The target is a polymerase nucleotidyl transferase domain-containing protein.

Target sequence: MLTHDLIQAAVQKLVALAHPTRVILFGSYARGEAGEDSDIDLLVVEPRVENRGAEMVRLRRAIGRVGTGVDVLVYSEEEVARRGQVPGTVIYWALREGKTLYDARA

Starting minibinder: SVKLVKTARDAEALLAELRAKYGDGGRVPETKAILLRQGFAESAVNEFFEIVMSPDNLSASIELKNFLKQLSRADQRRFLEIVLQN

Here is the predicted structure of the unmutated complex.
């Protein structure tokens, strides 16, 4: 029931661990369509990503179990710049519908 | 018996089934043609098959769930009926 606090705590942990350039809320929560059982979807944009799978596991573990599903999707800034212009991709929709919760350049 | 996908875990089982069907690429052109004829946007159809055929298993289930949830419930059902039956 404290969804804002959950998201804010997750973002603080992600920023501390990944030093991302951006963290973007996307999916049903960003569209205002979330139900009680919906996942919280976070796009973590990092300057470089050496091993995406290992990084996603590391960040998900740091967030832990918080009573609702939290999905962490990791992409590099280069991947976001390249794929964010391709309509229909998850990155494309995250950039259009998402809410930037952290921006290192702001 | 098409079930709506709500979470990344729901998408894991579906992804495995889709990869079994489309992993060699042989059924992709025919299924794509059907989806386009049914009015789905080409960029959306291309994204679907990019996700299904991606070697990055850990991200693909999250991406598949979010791809399907961008569609209306009726469109998700219709899309899945086409891809699972061809």
């Amino acid at each position: 029931m404290l969804t804002h606090d959950l998201i804010q705590a997750a973002v603080q942990k992600l920023v501390a661990l990944a030093h991302p350039t951006r963290v973007i809320l996307f999916g049903s929560y960003a569209r205002g369509e979330a139900g009680e059982d919906s996942d919280i979807d976070l796009l973590v944009v990092e300057p470089r990503v050496e091993n995406r799978g290992a990084e996603m596991v590391r960040l998900r573990r740091a967030i832990g179990r918080v009573g609702t599903g939290v999905d962490v999707l990791v992409y590099s800034e280069e991947e976001v710049a390249r794929r964010g212009q391709v309509p229909g991709t998850v990155i494309y929709w995250a950039l259009r519908e998402g809410k930037t919760l952290y921006d290192a350049r702001a | 018996s098409v079930k709506l996908v709500k979470t990344a875990r729901d998408a894991e089982a579906l992804l495995a089934e889709l990869r079994a069907k489309y992993g060699d690429g042989g059924r992709v052109p025919e299924t794509k043609a059907i989806l386009l004829r049914q009015g789905f946007a080409e960029s959306a159809v291309n994204e679907f098959f990019e996700i299904v055929m991606s070697p990055d298993n850990l991200s693909a289930s999250i991406e598949l769930k979010n791809f399907l949830k961008q569609l209306s419930r009726a469109d998700q059902r219709r899309f899945l009926e086409i891809v699972l039956q061809n």

Nothing here is measured: every structure and binding outcome is a computational prediction.

## Step 1: Q70V

Problem: Binder Gln70 rests against target Trp93 and hydrogen-bonds to Glu97. Would Q70V tighten or loosen the grip on the target?

Solution: Loosen it, by prediction, so the starting design stays. Valine still touches Trp93 but cannot hydrogen-bond to Glu97, which probably explains the loss.

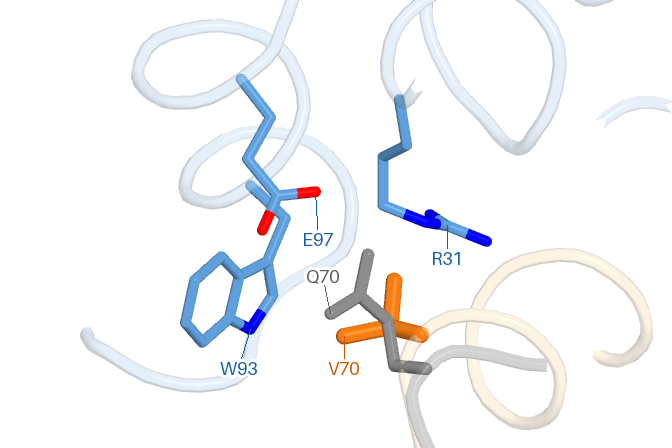
Q70V (old side chain gray, new orange) with target Arg31, Trp93 and Glu97 (blue). These views use one predicted model apiece and draw its polar contacts as dashes; a bond that most other predictions lack is treated as absent in the text.

## Step 2: E47D

Problem: Binder Glu47, in helix 3, salt-bridges target Arg83 and touches Gly88 and Thr89. In what direction, if any, would E47D move binding?

Solution: Downward, as modelled. The shorter aspartate keeps the bridge but leaves Gly88, and binder Gln70 loses its hydrogen bond. Fit against this target loop may matter more than charge.

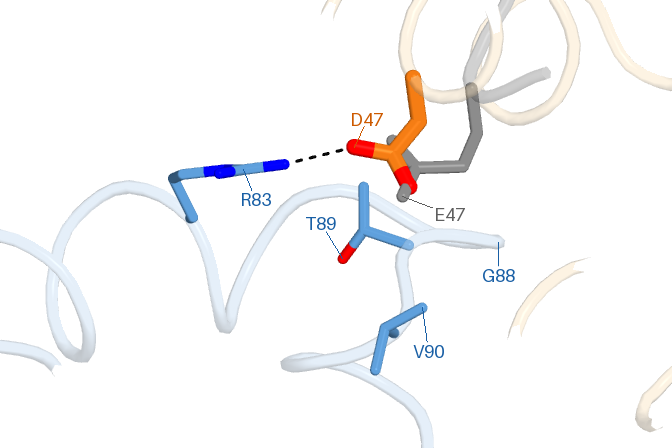
E47D with target Arg83, Gly88 and Thr89.

## Step 3: T7Y

Problem: Binder loop residue Thr7 touches target Asp39. Does the T7Y variant bind more tightly than the best design so far?

Solution: No, far less tightly, by prediction. No reliable bound arrangement emerges; the ring may be too bulky here.

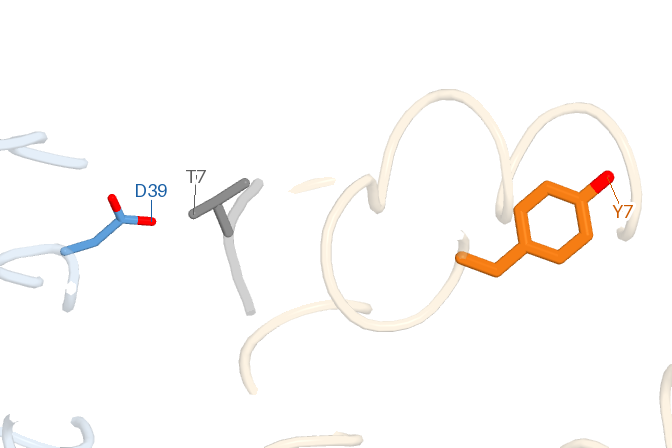
T7Y laid onto the earlier design's pose, with target Asp39.

## Step 4: I62W

Problem: Binder Ile62, in helix 4, lies against target strand residue Asp71. What is your best estimate: does I62W strengthen, weaken or preserve binding?

Solution: Weakens it greatly, by this computed estimate. The binder's placement becomes uncertain, perhaps because tryptophan cannot fit between helix and strand.

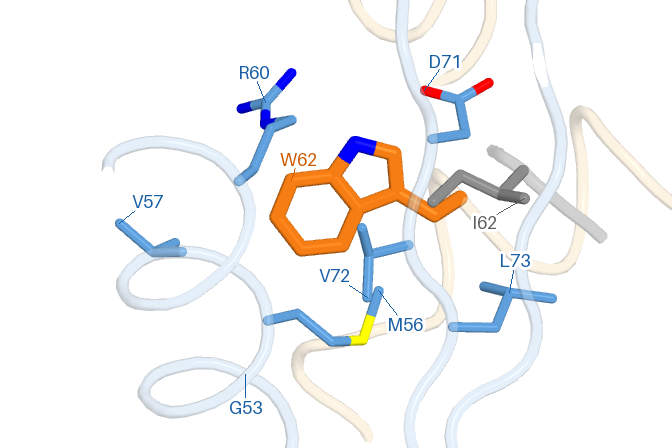
I62W with target Met56, Asp71 and Leu73.

## Step 5: E63D

Problem: Binder Glu63 touches target Leu73 and Val90 and hydrogen-bonds to Tyr75. Does E63D bring about stronger binding?

Solution: No, predicted binding weakens. Aspartate trades those contacts for a salt bridge with target Arg52, and neighbouring contacts rearrange. Charge apparently cannot substitute for glutamate's reach.

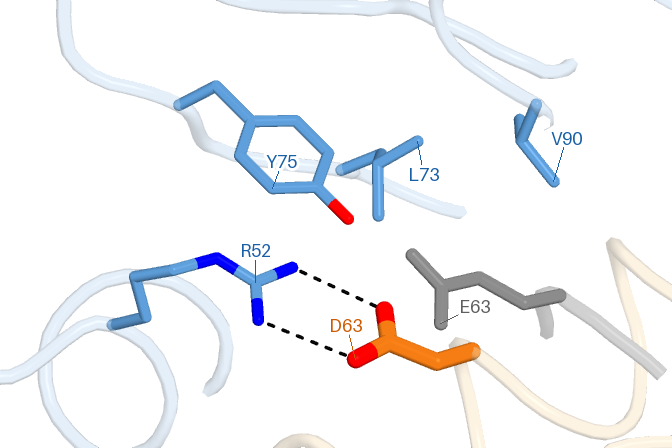
E63D with target Arg52, Leu73, Tyr75 and Val90.

## Step 6: E63N

Problem: Binder Glu63 again starts against target Leu73, Tyr75 and Val90. Can you tell whether E63N improves affinity?

Solution: No, computed affinity drops. Asparagine keeps the same partners, so the contacts offer no clear explanation; lost charge or length may contribute.

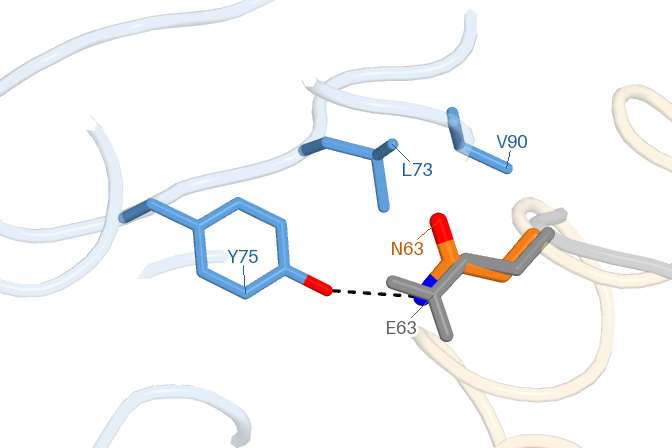
E63N with target Leu73, Tyr75 and Val90.

## Step 7: A8K

Problem: Binder Ala8, in helix 1, hydrogen-bonds through its backbone to target Asp39. Would A8K tighten or loosen the grip?

Solution: Neither, the prediction suggests, so alanine stays. Lysine keeps that bond and adds a salt bridge with target Asp71, a gain perhaps offset by the cost of immobilizing a flexible side chain.

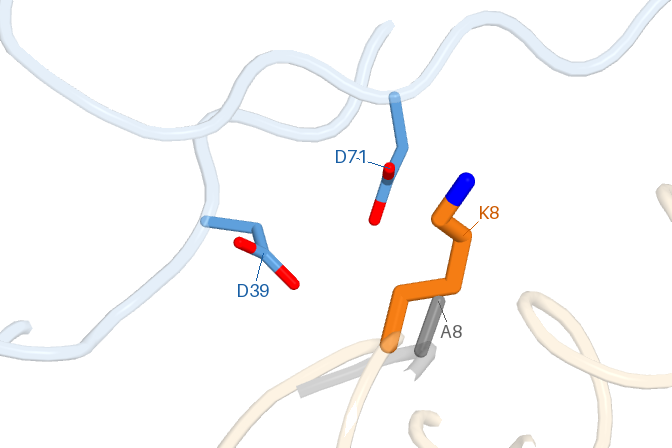
A8K with target Asp39 and Asp71.

## Step 8: S43I

Problem: Binder Ser43, in helix 3, hydrogen-bonds to the backbone of target Pro87. Which way, if any, would S43I move binding?

Solution: Downward, by prediction. Isoleucine has no hydroxyl and only grazes target Val86 and Pro87, probably too little to replace the bond.

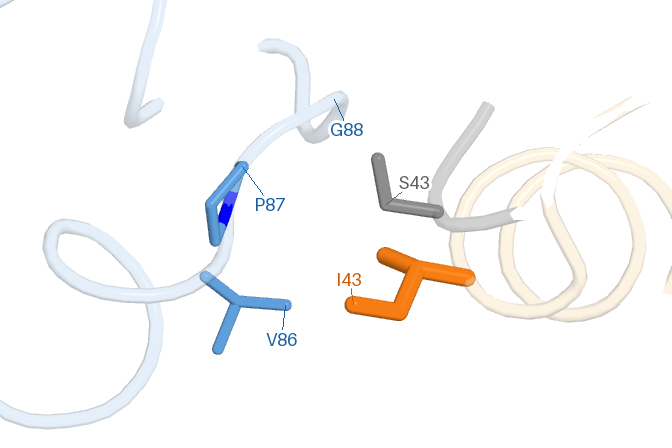
S43I with target Val86, Pro87 and Gly88.

## Step 9: Q70W

Problem: Binder Gln70 contacts target Trp93 and Glu97. Does the Q70W variant bind more tightly than the best design so far?

Solution: No, less tightly, as modelled. Tryptophan spreads across target Arg31, Trp93 and Glu97 without the hydrogen bond, again suggesting that Glu97 needs a polar partner.

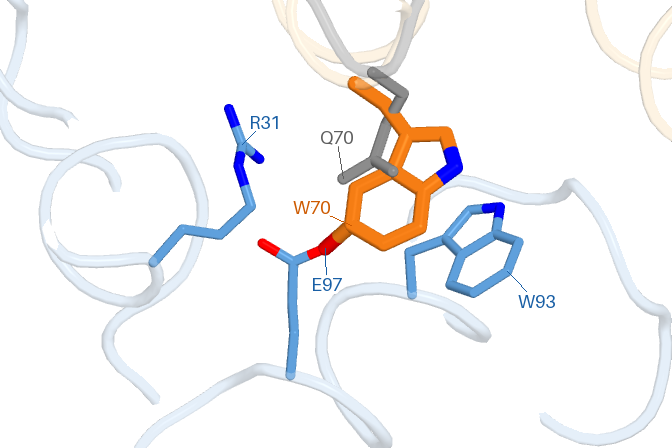
Q70W with target Arg31, Trp93 and Glu97.

## Step 10: E63A

Problem: Binder Glu63 reaches from helix 4 to target Leu73, Tyr75 and Val90. Would you estimate that E63A strengthens, weakens or preserves binding?

Solution: Weakens it sharply, by this prediction, leaving no dependable pose. A methyl group presumably supplies neither the packing nor the hydrogen bond.

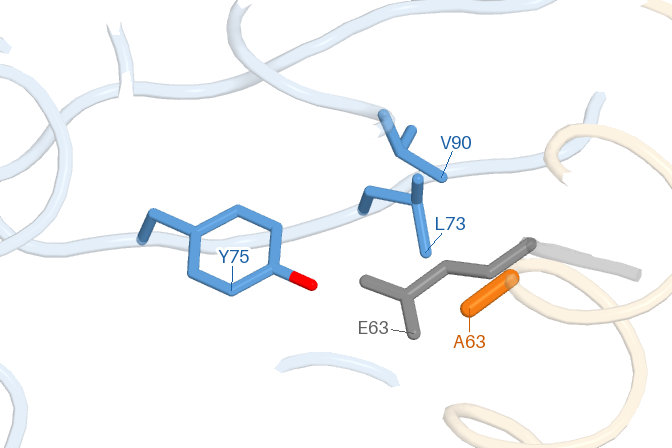
E63A with target Leu73, Tyr75 and Val90.

## Step 11: S59L, I62Q, Q70F

Problem: Binder Ser59 touches target Met56, binder Ile62 meets Asp71, and binder Gln70 meets Trp93 and Glu97. Do S59L, I62Q and Q70F together bring about stronger binding?

Solution: No, predicted binding weakens greatly. The complex cannot be modelled reliably, and no single mutation can be blamed.

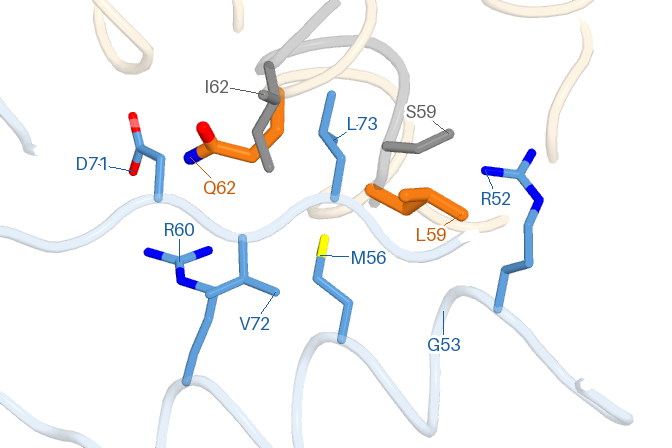
I62Q and S59L with target Arg52, Met56 and Asp71.

## Step 12: D56E, K65I, N66S

Problem: Binder Asp56 salt-bridges target Arg52; binder Lys65 bridges Asp39, Asp41 and Asp71; binder Asn66 touches Phe26 and Val90 and hydrogen-bonds to Asp41. Can you tell whether D56E, K65I and N66S together improve affinity?

Solution: No, computed affinity drops steeply, with no trustworthy pose. Removing lysine's positive charge from the aspartate cluster is a plausible cause, but it is not tested alone.

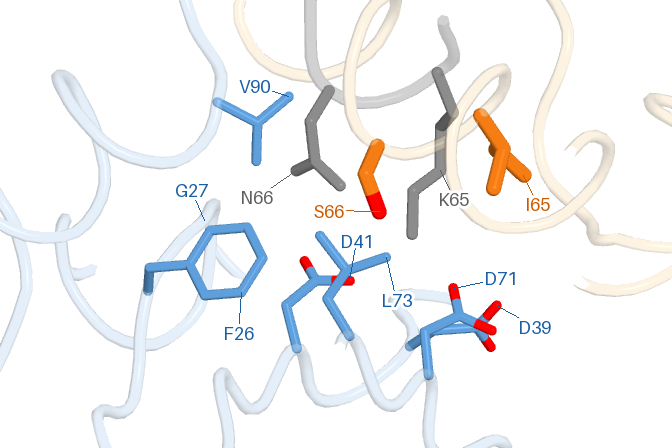
N66S and K65I with target Phe26, Asp39, Asp41 and Asp71.

## Step 13: E47S, I62H, K69W

Problem: Binder Glu47 meets target Arg83, Gly88 and Thr89; binder Ile62 meets Asp71; binder Lys69 skims Ser28, Arg31 and Ser38. Would combining E47S, I62H and K69W tighten or loosen the grip?

Solution: Loosen it severely, by prediction. The binder finds no settled position. Crowding by the new rings is possible, though the mutations' effects cannot be separated.

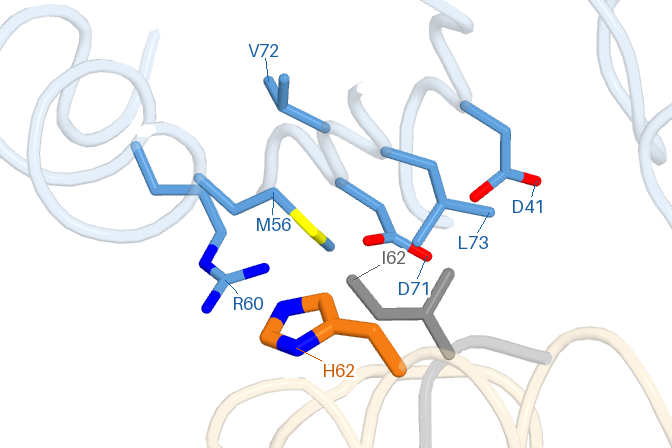
I62H with target Met56, Asp71 and Leu73.

## Step 14: E47A

Problem: Binder Glu47 still pairs with target Arg83 and touches Gly88 and Thr89. In what direction, if any, would E47A move binding?

Solution: Upward, as modelled, and E47A is carried forward. Alanine keeps both loop contacts while binder Glu50 takes over Arg83. Unlike aspartate, a small neutral group may fit here without the cost of shielding a charge from water.

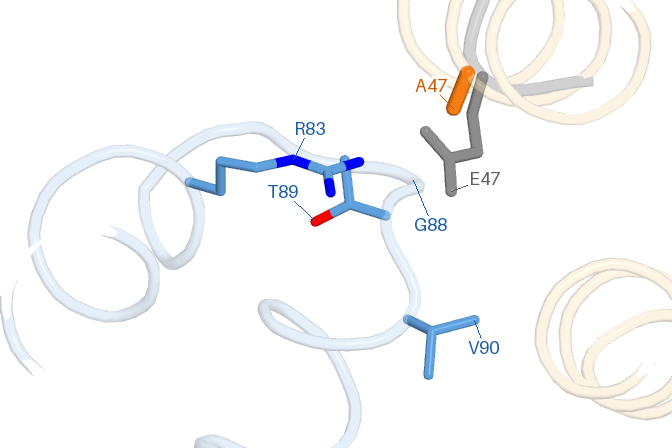
E47A with target Arg83, Gly88 and Thr89.

## Step 15: N66Y

Problem: Binder Asn66 touches target Phe26 and Val90 and hydrogen-bonds to Asp41. Does the N66Y variant bind more tightly than the best design so far?

Solution: No, less tightly, by prediction. Tyrosine adds contact with target Gly27 and bonds to Glu97 instead, while binder Thr7 and Ala8 leave target Asp39. Losing the Asp41 bond may contribute.

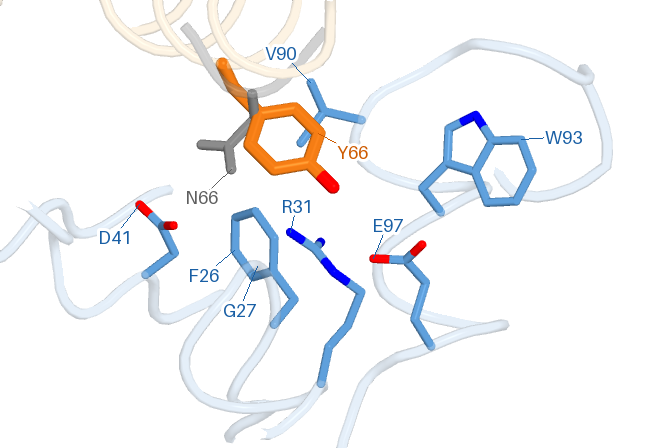
N66Y with target Phe26, Gly27, Asp41 and Glu97.

## Step 16: F67N

Problem: Binder Phe67, in helix 4, only brushes target Gly88 and Val90. By your estimate, does F67N strengthen, weaken or preserve binding?

Solution: Strengthens it greatly, by this computed estimate, and F67N joins E47A. Asparagine brushes the same residues, so contacts do not explain the gain. Removing a bulky ring might help the helix settle.

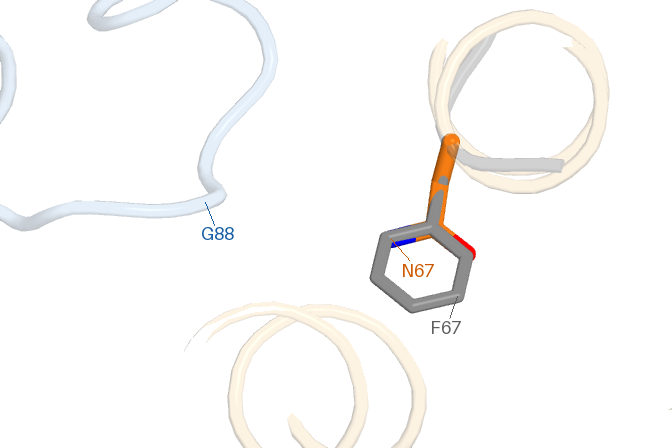
F67N with target Gly88.

## Step 17: N66H

Problem: Binder Asn66 now touches target Phe26 and hydrogen-bonds to Asp41. Does N66H bring about stronger binding than the best design so far?

Solution: No, predicted binding weakens greatly. Histidine keeps both interactions, but binder Thr7, Ala8 and Lys65 lose contacts with target Asp39. As with tyrosine, a ring here may displace other parts of the binder.

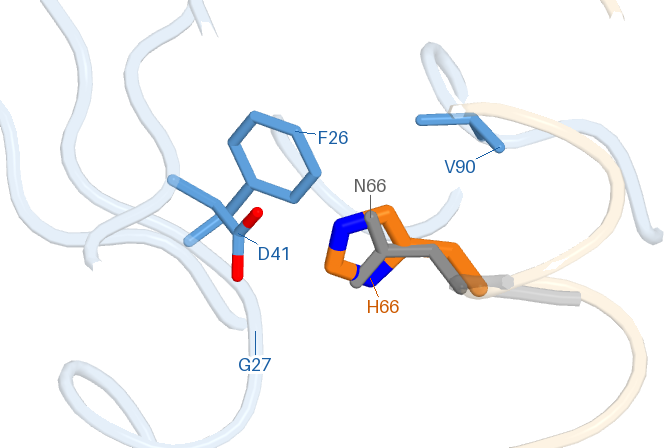
N66H with target Phe26 and Asp41.

## Step 18: E17R, S59A, Q70R

Problem: Binder Glu17 has no lasting target contact, binder Ser59 touches target Met56, and binder Gln70 meets Trp93 and Glu97. Can you tell whether E17R, S59A and Q70R together improve affinity?

Solution: Yes, predicted affinity improves, and all three are kept. Arg17 still lacks a steady partner, and Ala59 retains Met56. Arg70 keeps Trp93 and salt-bridges Glu97, despite lying against the target's like-charged Arg31. That bridge may help, but no variant isolates it. The Asp39 contacts lost with N66H disappear here too, so their loss alone cannot explain that earlier result.

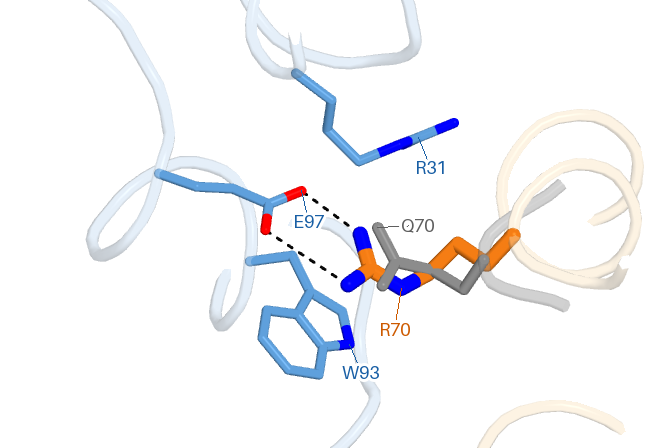
Q70R with target Arg31, Trp93 and Glu97.

## What this target wants

The best design overall carries E17R, E47A, S59A, F67N and Q70R, and is predicted to bind far better than the start.

Final sequence: SVKLVKTARDAEALLARLRAKYGDGGRVPETKAILLRQGFAESAVNAFFEIVMSPDNLAASIELKNNLKRLSRADQRRFLEIVLQN

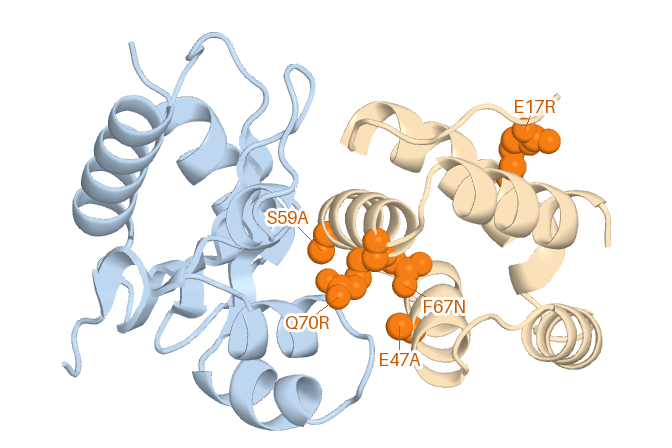
The final complex, target pale blue and binder pale orange, with side chains that differ from the start as orange spheres.

The predictions favor an interface carried by binder helix 4: Ile62 against target Asp71, a long acidic Glu63 reaching Tyr75 and Arg83, a positive Lys65 among the target's aspartates, and a compact polar Asn66 bonding to Asp41. Binder position 70 suits a long polar side chain that touches target Trp93 while engaging Glu97.

Around this core, they favor binder Asp56 opposite target Arg52, small residues at 43 and 47 beside the target's Pro87–Thr89 loop, and asparagine over phenylalanine at 67. They disfavor shortening Glu63, rings at 7, 62 or 66, and hydrophobic replacements that sacrifice hydrogen bonds at 43 or 70.